# Notebook: a Minibinder Against a PadR-Family Regulator

The surface covered here is a patchwork. On the target, a greasy strip (L19, V20, F21) runs into a loop of D22, G23, S24 and P25. Beside it lie the basic residues R37 and K40, with T41. One flank offers the polar pair Q89 and Q93; the other offers V146, L150 and P159, next to a loop carrying R153, A155 and V156.

The target is a transcriptional regulator of the PadR family, from Actinomycetes. The structures and binding effects below are all computed, and experiments could disagree with them.

Target sequence: MCGVSQDLSTTSYALLGLLVFDGSPSAGLTGYEVKQRADKTLRFYWVSPAMSQVYTELERLARTGLVSYTEEVAGQRRARRFTITACGQQRLQEWLAEPVESFPILKHPVALRLLMAGLVGPDRARTLLQDYLEQLAVRRQDLLEVRRSLGERAAVKYPAMVADWGLDYYDSEARIVQQLLDRLPSTG

The binder is a 63-residue bundle of four helices. Its helix 3 crosses the middle of the site: A30, Y33 and Y34 lie against the target's F21, and F38 covers R37, K40 and T41. Helix 1 sits near the D22–P25 loop, the start of helix 2 meets Q89 and Q93, and helix 4 turns acidic residues toward R153.

Starting design: REPTIEEQAEAFLRNSSVLETFGVEGARSAFAYYLAMFQYPGDPERLDAARDRADAYFDRLAR

In silico complex, binder last:
């Protein structure tokens, strides 16, 4: 029987989800493998946590019985291979059934810096926006490859919806940034 | 030796309580995501073949 769990971070729930998506013959994922999967998926819609945070969250989940691990020797390194427990799956299912508790907050580092651009002038603001536009193009290409890998089968309908959402988001961001660039003074 | 799609699906179901917690259709969806994102990314012909076999496996499980 699963105990009463304290509130988990959203990142912890995301990591539980990554552990559910494991069809390999080896049971579970190392922390490094979890990080790699977060980089391929979560970084577009949430966050791919730093390696230290991945281990911290996995250890927290293990202490509360939501994941378990076995020790593994891989070459000259010892590693833990984590699996989601039945309690972890139940906790994930319960969380997915809950209403979303908060409205998304725009934490936009480019917008924050642009807010203060009067302190540094239009040349710096242009560089900020141009750099972001380049990053958007790279990120969009990466997500487009994810979208192509998902394909059109009904079984991946929801991941495909979210990938399409992300592509539309990047396109909208690029349009906004270009409009802002057009509003900046020309360099003389 | 690489496992068959059916062996991978069996391992997927054995390694977690996914079938019990999320049902056959939830398990099908999670495994389809695994195939697309982690097993055969960028290989549409192998992915397509794998998905046909996975769907057949889960169809038998649902009966």
């Amino acid at each position: 029987m699963c105990g009463v769990s304290q509130d988990l971070s959203t990142t912890s729930y995301a990591l539980l989800g990554l552990l559910v998506f494991d069809g390999s013959p080896s049971a579970g994922l190392t922390g490094y493998e979890v990080k790699q999967r977060a980089d391929k998926t979560l970084r577009f819609y949430w966050v791919s946590p730093a390696m230290s945070q991945v281990y911290t969250e996995l250890e927290r989940l293990a202490r509360t019985g939501l994941v378990s691990y076995t020790e593994e020797v891989a070459g000259q390194r010892r590693a833990r291979r984590f699996t989601i427990t039945a309690c972890g799956q139940q906790r994930l299912q319960e969380w997915l059934a809950e209403p979303v508790e908060s409205f998304p907050i725009l934490k936009h580092p480019v917008a924050l810096r642009l807010l203060m651009a009067g302190l540094v002038g239009p040349d710096r603001a242009r560089t900020l926006l141009q750099d972001y536009l380049e990053q958007l193009a790279v990120r969009r290409q990466d997500l487009l490859e994810v979208r192509r890998s998902l394909g059109e089968r009904a079984a991946v309908k929801y991941p495909a919806m979210v990938a399409d959402w992300g592509l539309d988001y990047y396109d909208s961001e690029a349009r906004i940034v270009q409009q802002l660039l057009d509003r900046l003074p020309s360099t003389g | 030796r690489e496992p068959t799609i059916e062996e991978q699906a069996e391992a997927f179901l054995r390694n977690s309580s996914v079938l019990e917690t999320f049902g056959v259709e939830g398990a099908r969806s999670a495994f389809a995501y695994y195939l697309a994102m982690f097993q055969y990314p960028g290989d549409p012909e192998r992915l397509d073949a794998a998905r046909d076999r996975a769907d057949a496996y889960f169809d038998r499980l649902a009966r």

Each round changes the working design, which is replaced only when a variant is predicted to do better.

## 1. A11S

The substitution is A11S, on helix 1, and predicted affinity hardly changes. The working design stays as it is. A11 sits at the rim, only just within reach of the target's S24 and P25, and S11 stays near P25 alone. Around it, the binder's P3 loses P25, while Y34 trades F21 for S24. Serine adds a small polar group that finds no hydrogen bond with the target, which probably explains the flat result.

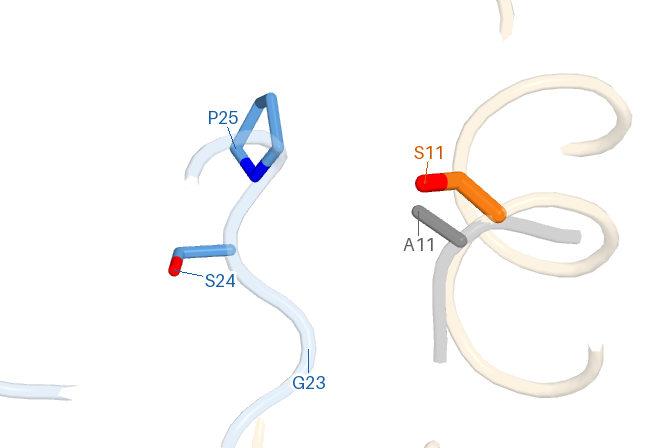
Close-up of A11S, with the old side chain in gray, the new one in orange and the target's G23, S24 and P25 in blue. Each close-up shows one of several predicted models, with close polar atoms joined by dashes; a bond that most other predictions lack is treated as absent in the text.

## 2. N15D

N15D, near the end of helix 1, is the next substitution. Predicted affinity falls, and N15 is kept. In the working design N15 rests against the target's A27; D15 only comes near P25. Elsewhere, the binder's T21 gains a hydrogen bond to Q89, but P3 loses P25 and Y34 again swaps F21 for S24. Asparagine and aspartate are close in size, so the likely difference is charge: the new negative charge finds no positive partner here.

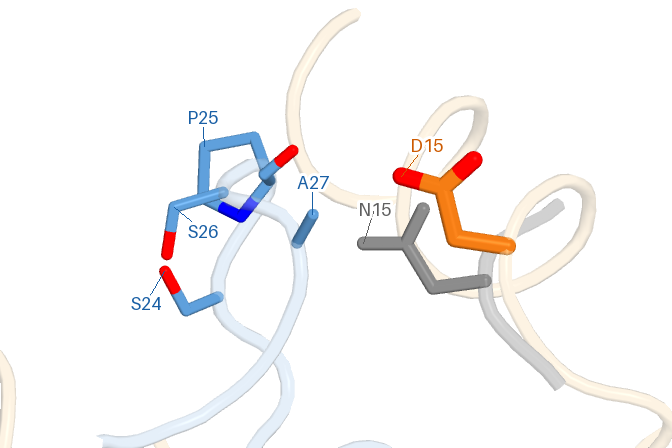
Close-up of N15D with the target's S24, P25, S26 and A27.

## 3. D52F

This round places a phenylalanine on helix 4: D52F. The modelled interaction gets weaker, so D52 remains. D52 forms a salt bridge with the target's R153, as do its neighbours D48 and D55. For F52 the model settles on no reliable placement, so new contacts cannot be read. What is certain is that phenylalanine has no charge to offer R153, and that loss plausibly accounts for the drop.

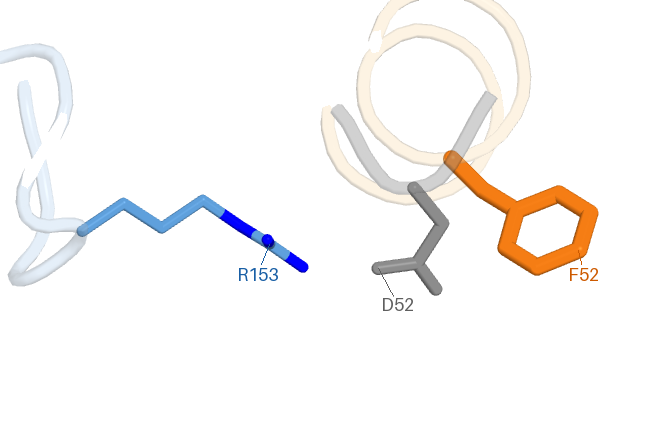
Close-up of D52F with the target's R153.

## 4. S29L

S29L swaps a small polar residue on helix 3 for a larger, greasy one. Predicted affinity decreases sharply, and the working design is unchanged. The side chain of S29 hydrogen-bonds to the backbone of the target's A155. Leucine cannot make that bond, and the variant has no dependable modelled position at the site. The lost bond and the added bulk may both contribute.

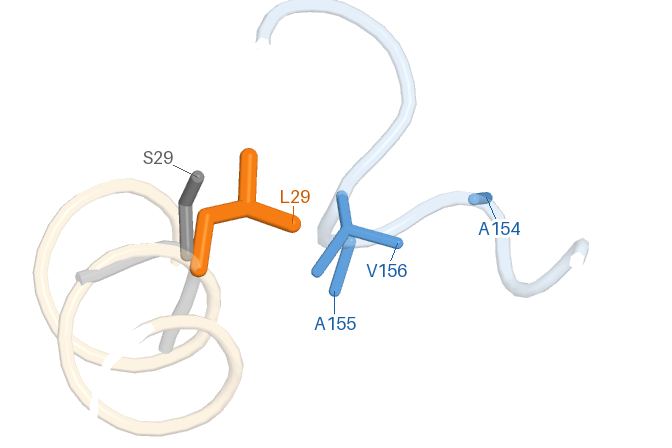
Close-up of S29L, the variant laid onto the earlier design's pose, with the target's A154, A155 and V156.

## 5. A30Q

One position along helix 3, the substitution is A30Q. The modelled interaction gets much weaker, and A30 stays. This alanine lies directly against the target's F21. Glutamine is longer and polar, and the model no longer places the binder with confidence. A likely reason is that the space beside F21 suits something small and nonpolar.

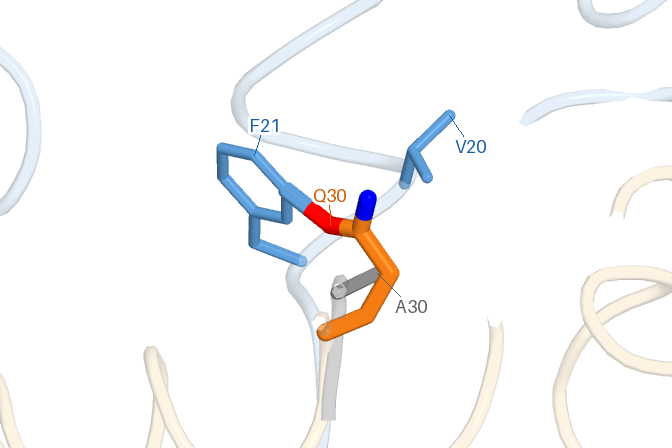
Close-up of A30Q with the target's V20 and F21.

## 6. Y33D

Y33D replaces a large aromatic residue on helix 3 with a short, charged one. Predicted affinity falls steeply, so Y33 is retained. Y33 touches the target's F21, L150 and P159, bridging two greasy patches. Aspartate is too small to span them and brings a charge to nonpolar surroundings, a probable cause of the loss. The variant's own placement is too uncertain to interpret.

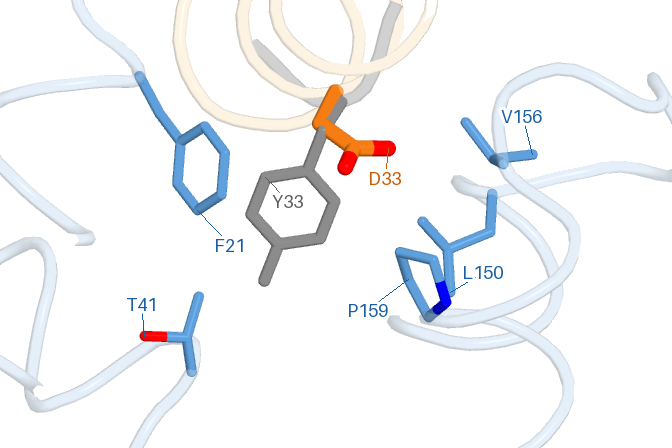
Close-up of Y33D, the variant laid onto the earlier design's pose, with the target's F21, T41, L150, V156 and P159.

## 7. F12Y, A30E and A36L

Three substitutions arrive together: F12Y on helix 1, and A30E and A36L on helix 3. The set makes the modelled interaction far weaker, and none is carried forward. Before the change, F12 lies against the target's D22 and G23, A30 against F21, and A36 against L150. Afterward no trustworthy arrangement emerges. A30E puts a charge beside F21, which looks unfavorable, but the round cannot divide the blame among the three.

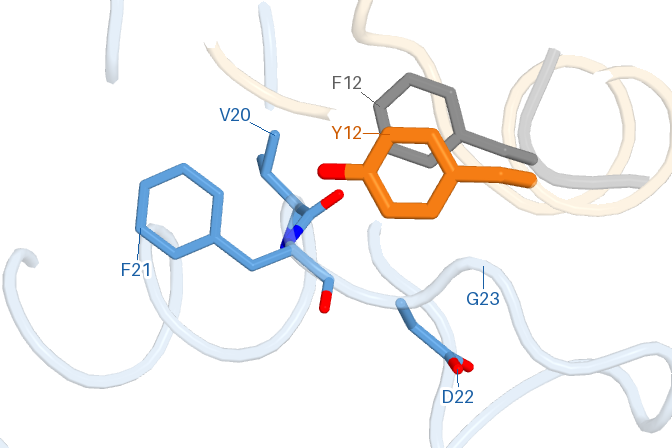
Close-up of F12Y, the variant laid onto the earlier design's pose, with the target's V20, F21, D22 and G23.

## 8. R51Y

On helix 4, the substitution is R51Y. Predicted affinity rises, and Y51 joins the working design. R51 hydrogen-bonds to the backbone of the target's L150, but it also sets its positive charge close to that of R153. Y51 keeps the hydrogen bond, still rests against R153 and adds V156. The binder's F31 loses G23 in exchange. Removing the like-charge pairing while keeping the contact is a reasonable explanation.

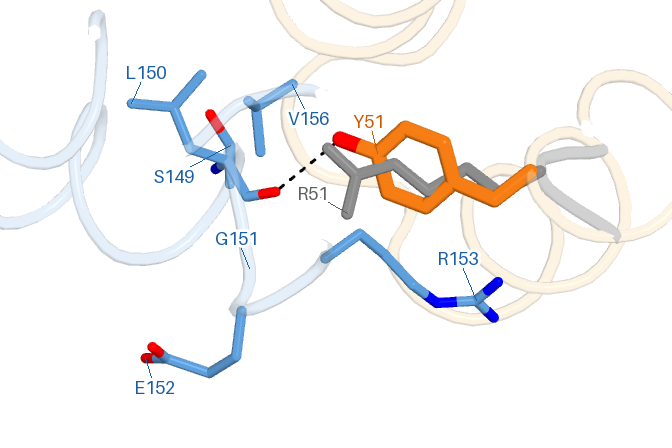
Close-up of R51Y with the target's S149, L150, G151, E152, R153 and V156.

## 9. F12R

F12R is tried alone on helix 1, and predicted affinity stays about level. F12 therefore remains. In the working design it touches the target's G23. R12 touches D22 and G23 and hydrogen-bonds to the backbone of V20 and D22, while the binder's F22 gains V20. Against that, N15 loses both its hydrogen bond to the backbone of S24 and its contact with A27, and Y34 loses F21. Gains and losses seem roughly to cancel.

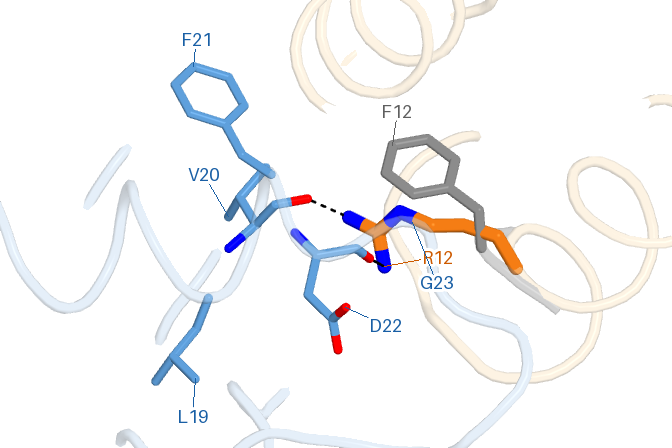
Close-up of F12R with the target's L19, V20, F21, D22 and G23.

## 10. A30Y

Position 30 on helix 3 returns with A30Y. The modelled interaction weakens greatly, and alanine is kept. A30 still sits against the target's F21. Tyrosine could in principle favor an aromatic neighbour, yet the model finds no convincing placement for it. Its size is the likeliest problem.

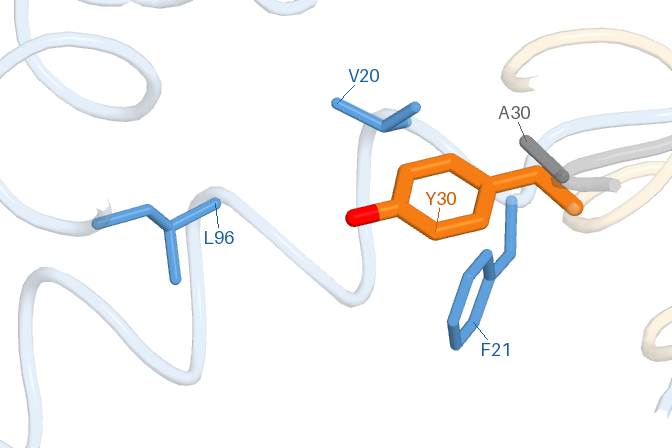
Close-up of A30Y with the target's V20, F21 and L96.

## 11. Y34H

Y34H, on helix 3, exchanges one ring for a smaller, more polar one. Predicted affinity increases strongly, and H34 enters the working design. Y34 lies against the target's F21, D22 and G23. H34 gives up F21 and D22, but hydrogen-bonds to the backbone of G23 and touches G23 and S24. The binder's T21 gains a hydrogen bond to Q89 and F31 regains G23, though N15 loses its bond to the backbone of S24. The compact polar ring probably suits this loop better, although the contacts alone hardly explain so large a gain.

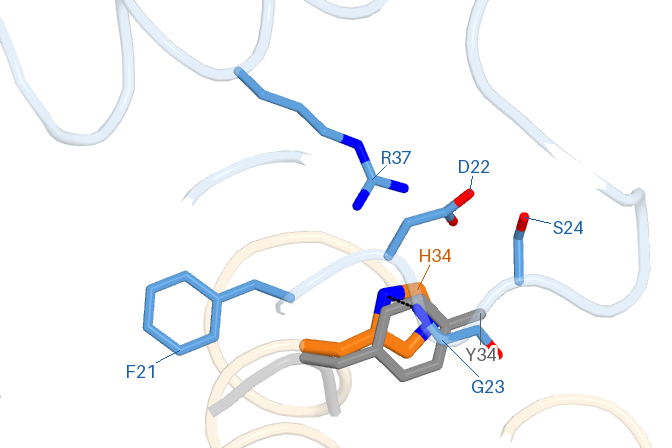
Close-up of Y34H with the target's F21, D22, G23, S24 and R37.

## 12. F22K, R28K and S29Q

The substitutions are F22K on helix 2, with R28K and S29Q on helix 3. Together they cut predicted affinity heavily, and the working design stands. F22 had covered the target's V20, Q89, L92 and Q93, and R28 had touched A155; neither lysine holds a steady contact. Q29, by contrast, keeps the hydrogen bond to the backbone of A155 and also rests against that residue. Losing the broad aromatic surface of F22 is a plausible main cost, but the trio was never separated.

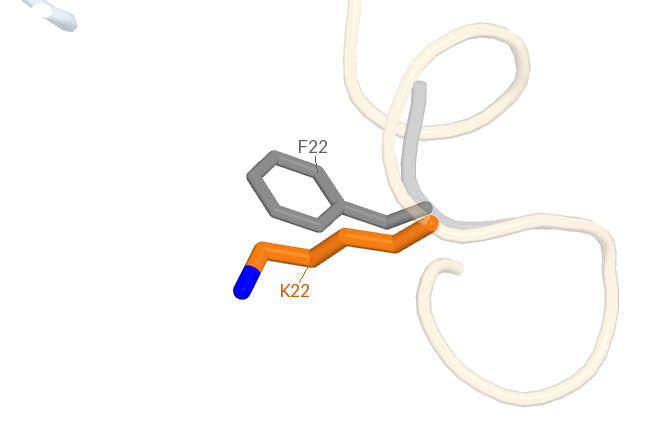
Close-up of F22K, the old binder laid onto the new pose, with no target residue close enough to be drawn.

## 13. S17G, Y33W and H34K

This round combines S17G, in the loop after helix 1, with Y33W and H34K on helix 3. The modelled interaction becomes much weaker, and all three are dropped. W33 keeps the target's F21, T41 and P159 but loses L150. K34 still touches G23, without H34's hydrogen bond or its contact with S24. G17 loses A86 and its backbone hydrogen bond to Q89; S16 takes up such a bond, while V18 loses its own. Several contacts thin out at once, so no single substitution can be held responsible.

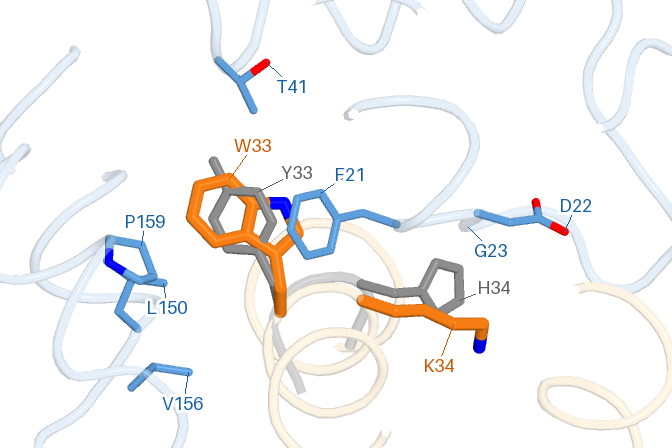
Close-up of Y33W and H34K with the target's F21, D22, G23, T41, L150, V156 and P159.

## 14. A30V

A30V is a modest enlargement on helix 3. Predicted affinity decreases, and A30 survives again. V30 actually touches more of the target, reaching V20 as well as F21. Nearby, the binder's Q8 and A11 gain P25, and N15 hydrogen-bonds to its backbone. Yet F12 loses D22, S17 loses A86 and F31 loses G23. Even slight extra bulk may shift the binder enough to disturb its neighbours.

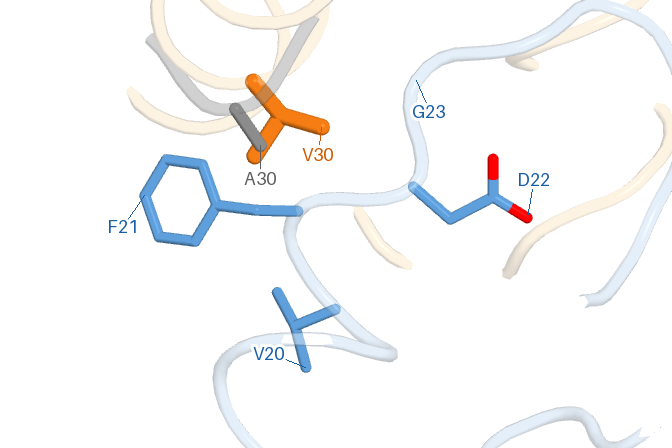
Close-up of A30V with the target's V20, F21, D22 and G23.

## 15. P3M, H34I and F38R

Here P3M, in the opening loop, joins H34I and F38R on helix 3. Predicted affinity drops severely, and the working design is untouched. P3 sits only at the edge of the target's P25, whereas H34 bonds to the backbone of G23 and F38 covers R37, K40 and T41. The variant's position is too uncertain to read. Isoleucine cannot replace the histidine's hydrogen bond, and R38 would bring positive charge toward R37 and K40; either could hurt, but their shares are unknown.

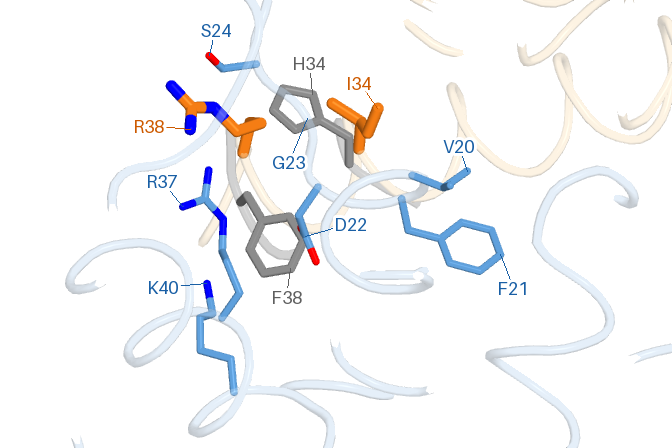
Close-up of H34I and F38R with the target's V20, F21, D22, G23, S24, R37 and K40.

## 16. F12R, S16T and S17G

F12R and S16T, on helix 1, come with S17G in the following loop. The modelled interaction gets stronger, and all three are carried forward. R12 forms a salt bridge with the target's D22, hydrogen-bonds to the backbone of L19 and D22, and still touches D22 and G23. T16 makes a backbone hydrogen bond to Q89, while S17 and V18 lose theirs and S17's contact with A86 goes. Q8 gains P25 and a hydrogen bond to the backbone of G23, and A30 gains V20. Opposite charges at R12 and D22 probably help, but the gain belongs to the set.

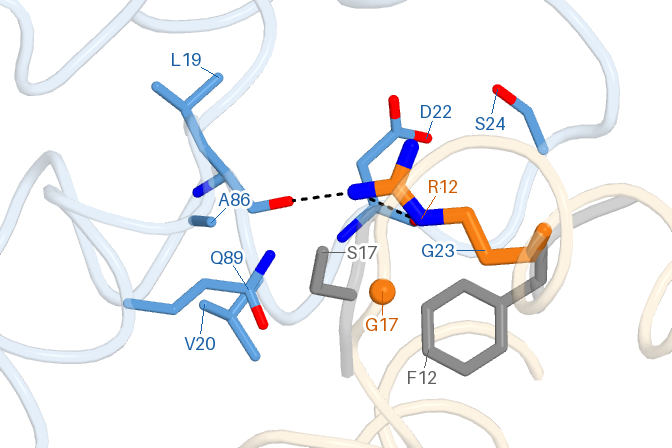
Close-up of F12R and S17G with the target's L19, V20, D22, G23, S24, A86 and Q89.

## The final design

The last working design is the overall best, with predicted affinity far above the start. It carries F12R, S16T, S17G, Y34H and R51Y.

Final design: REPTIEEQAEARLRNTGVLETFGVEGARSAFAYHLAMFQYPGDPERLDAAYDRADAYFDRLAR

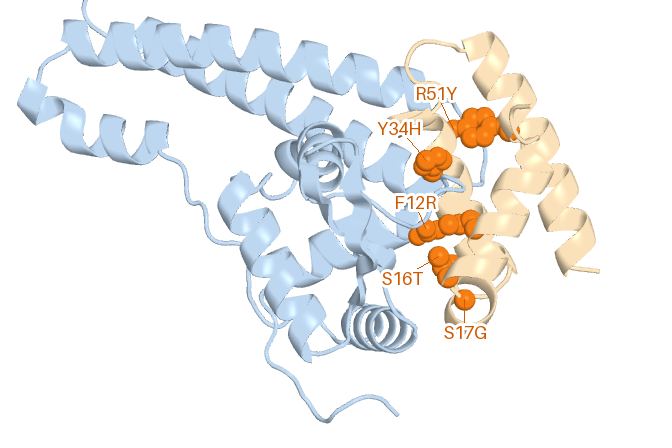
The whole final complex, with the target in pale blue, the binder in pale orange and the side chains that differ from the start as orange spheres.

## What this target wants from a binder

The predictions favor a helix 3 that is small where it meets the target's F21 and broad on either side. Position 30 should stay alanine: valine, glutamine and tyrosine each lower predicted affinity alone, and glutamate appears in a losing set. Position 33 favors a large aromatic; aspartate fails badly, while tryptophan was tested only in company. Position 29 needs a side chain that can hydrogen-bond to the backbone of A155, so leucine is a poor choice.

Against the D22–S24 loop, histidine at 34 is the clearest predicted gain. Arginine at 12 suits the acidic D22, though alone, in an earlier background, it was merely neutral. Near R153, the predictions favor acidic residues such as D52 and an uncharged aromatic at 51 in place of arginine.

Aromatics at 22 and 38 cover much of the surface, and sets that put a positive residue at either did poorly, though neither change was isolated. In short, avoid bulk beside F21, stray charge on greasy patches, and positive charge facing R153 or, more tentatively, R37 and K40.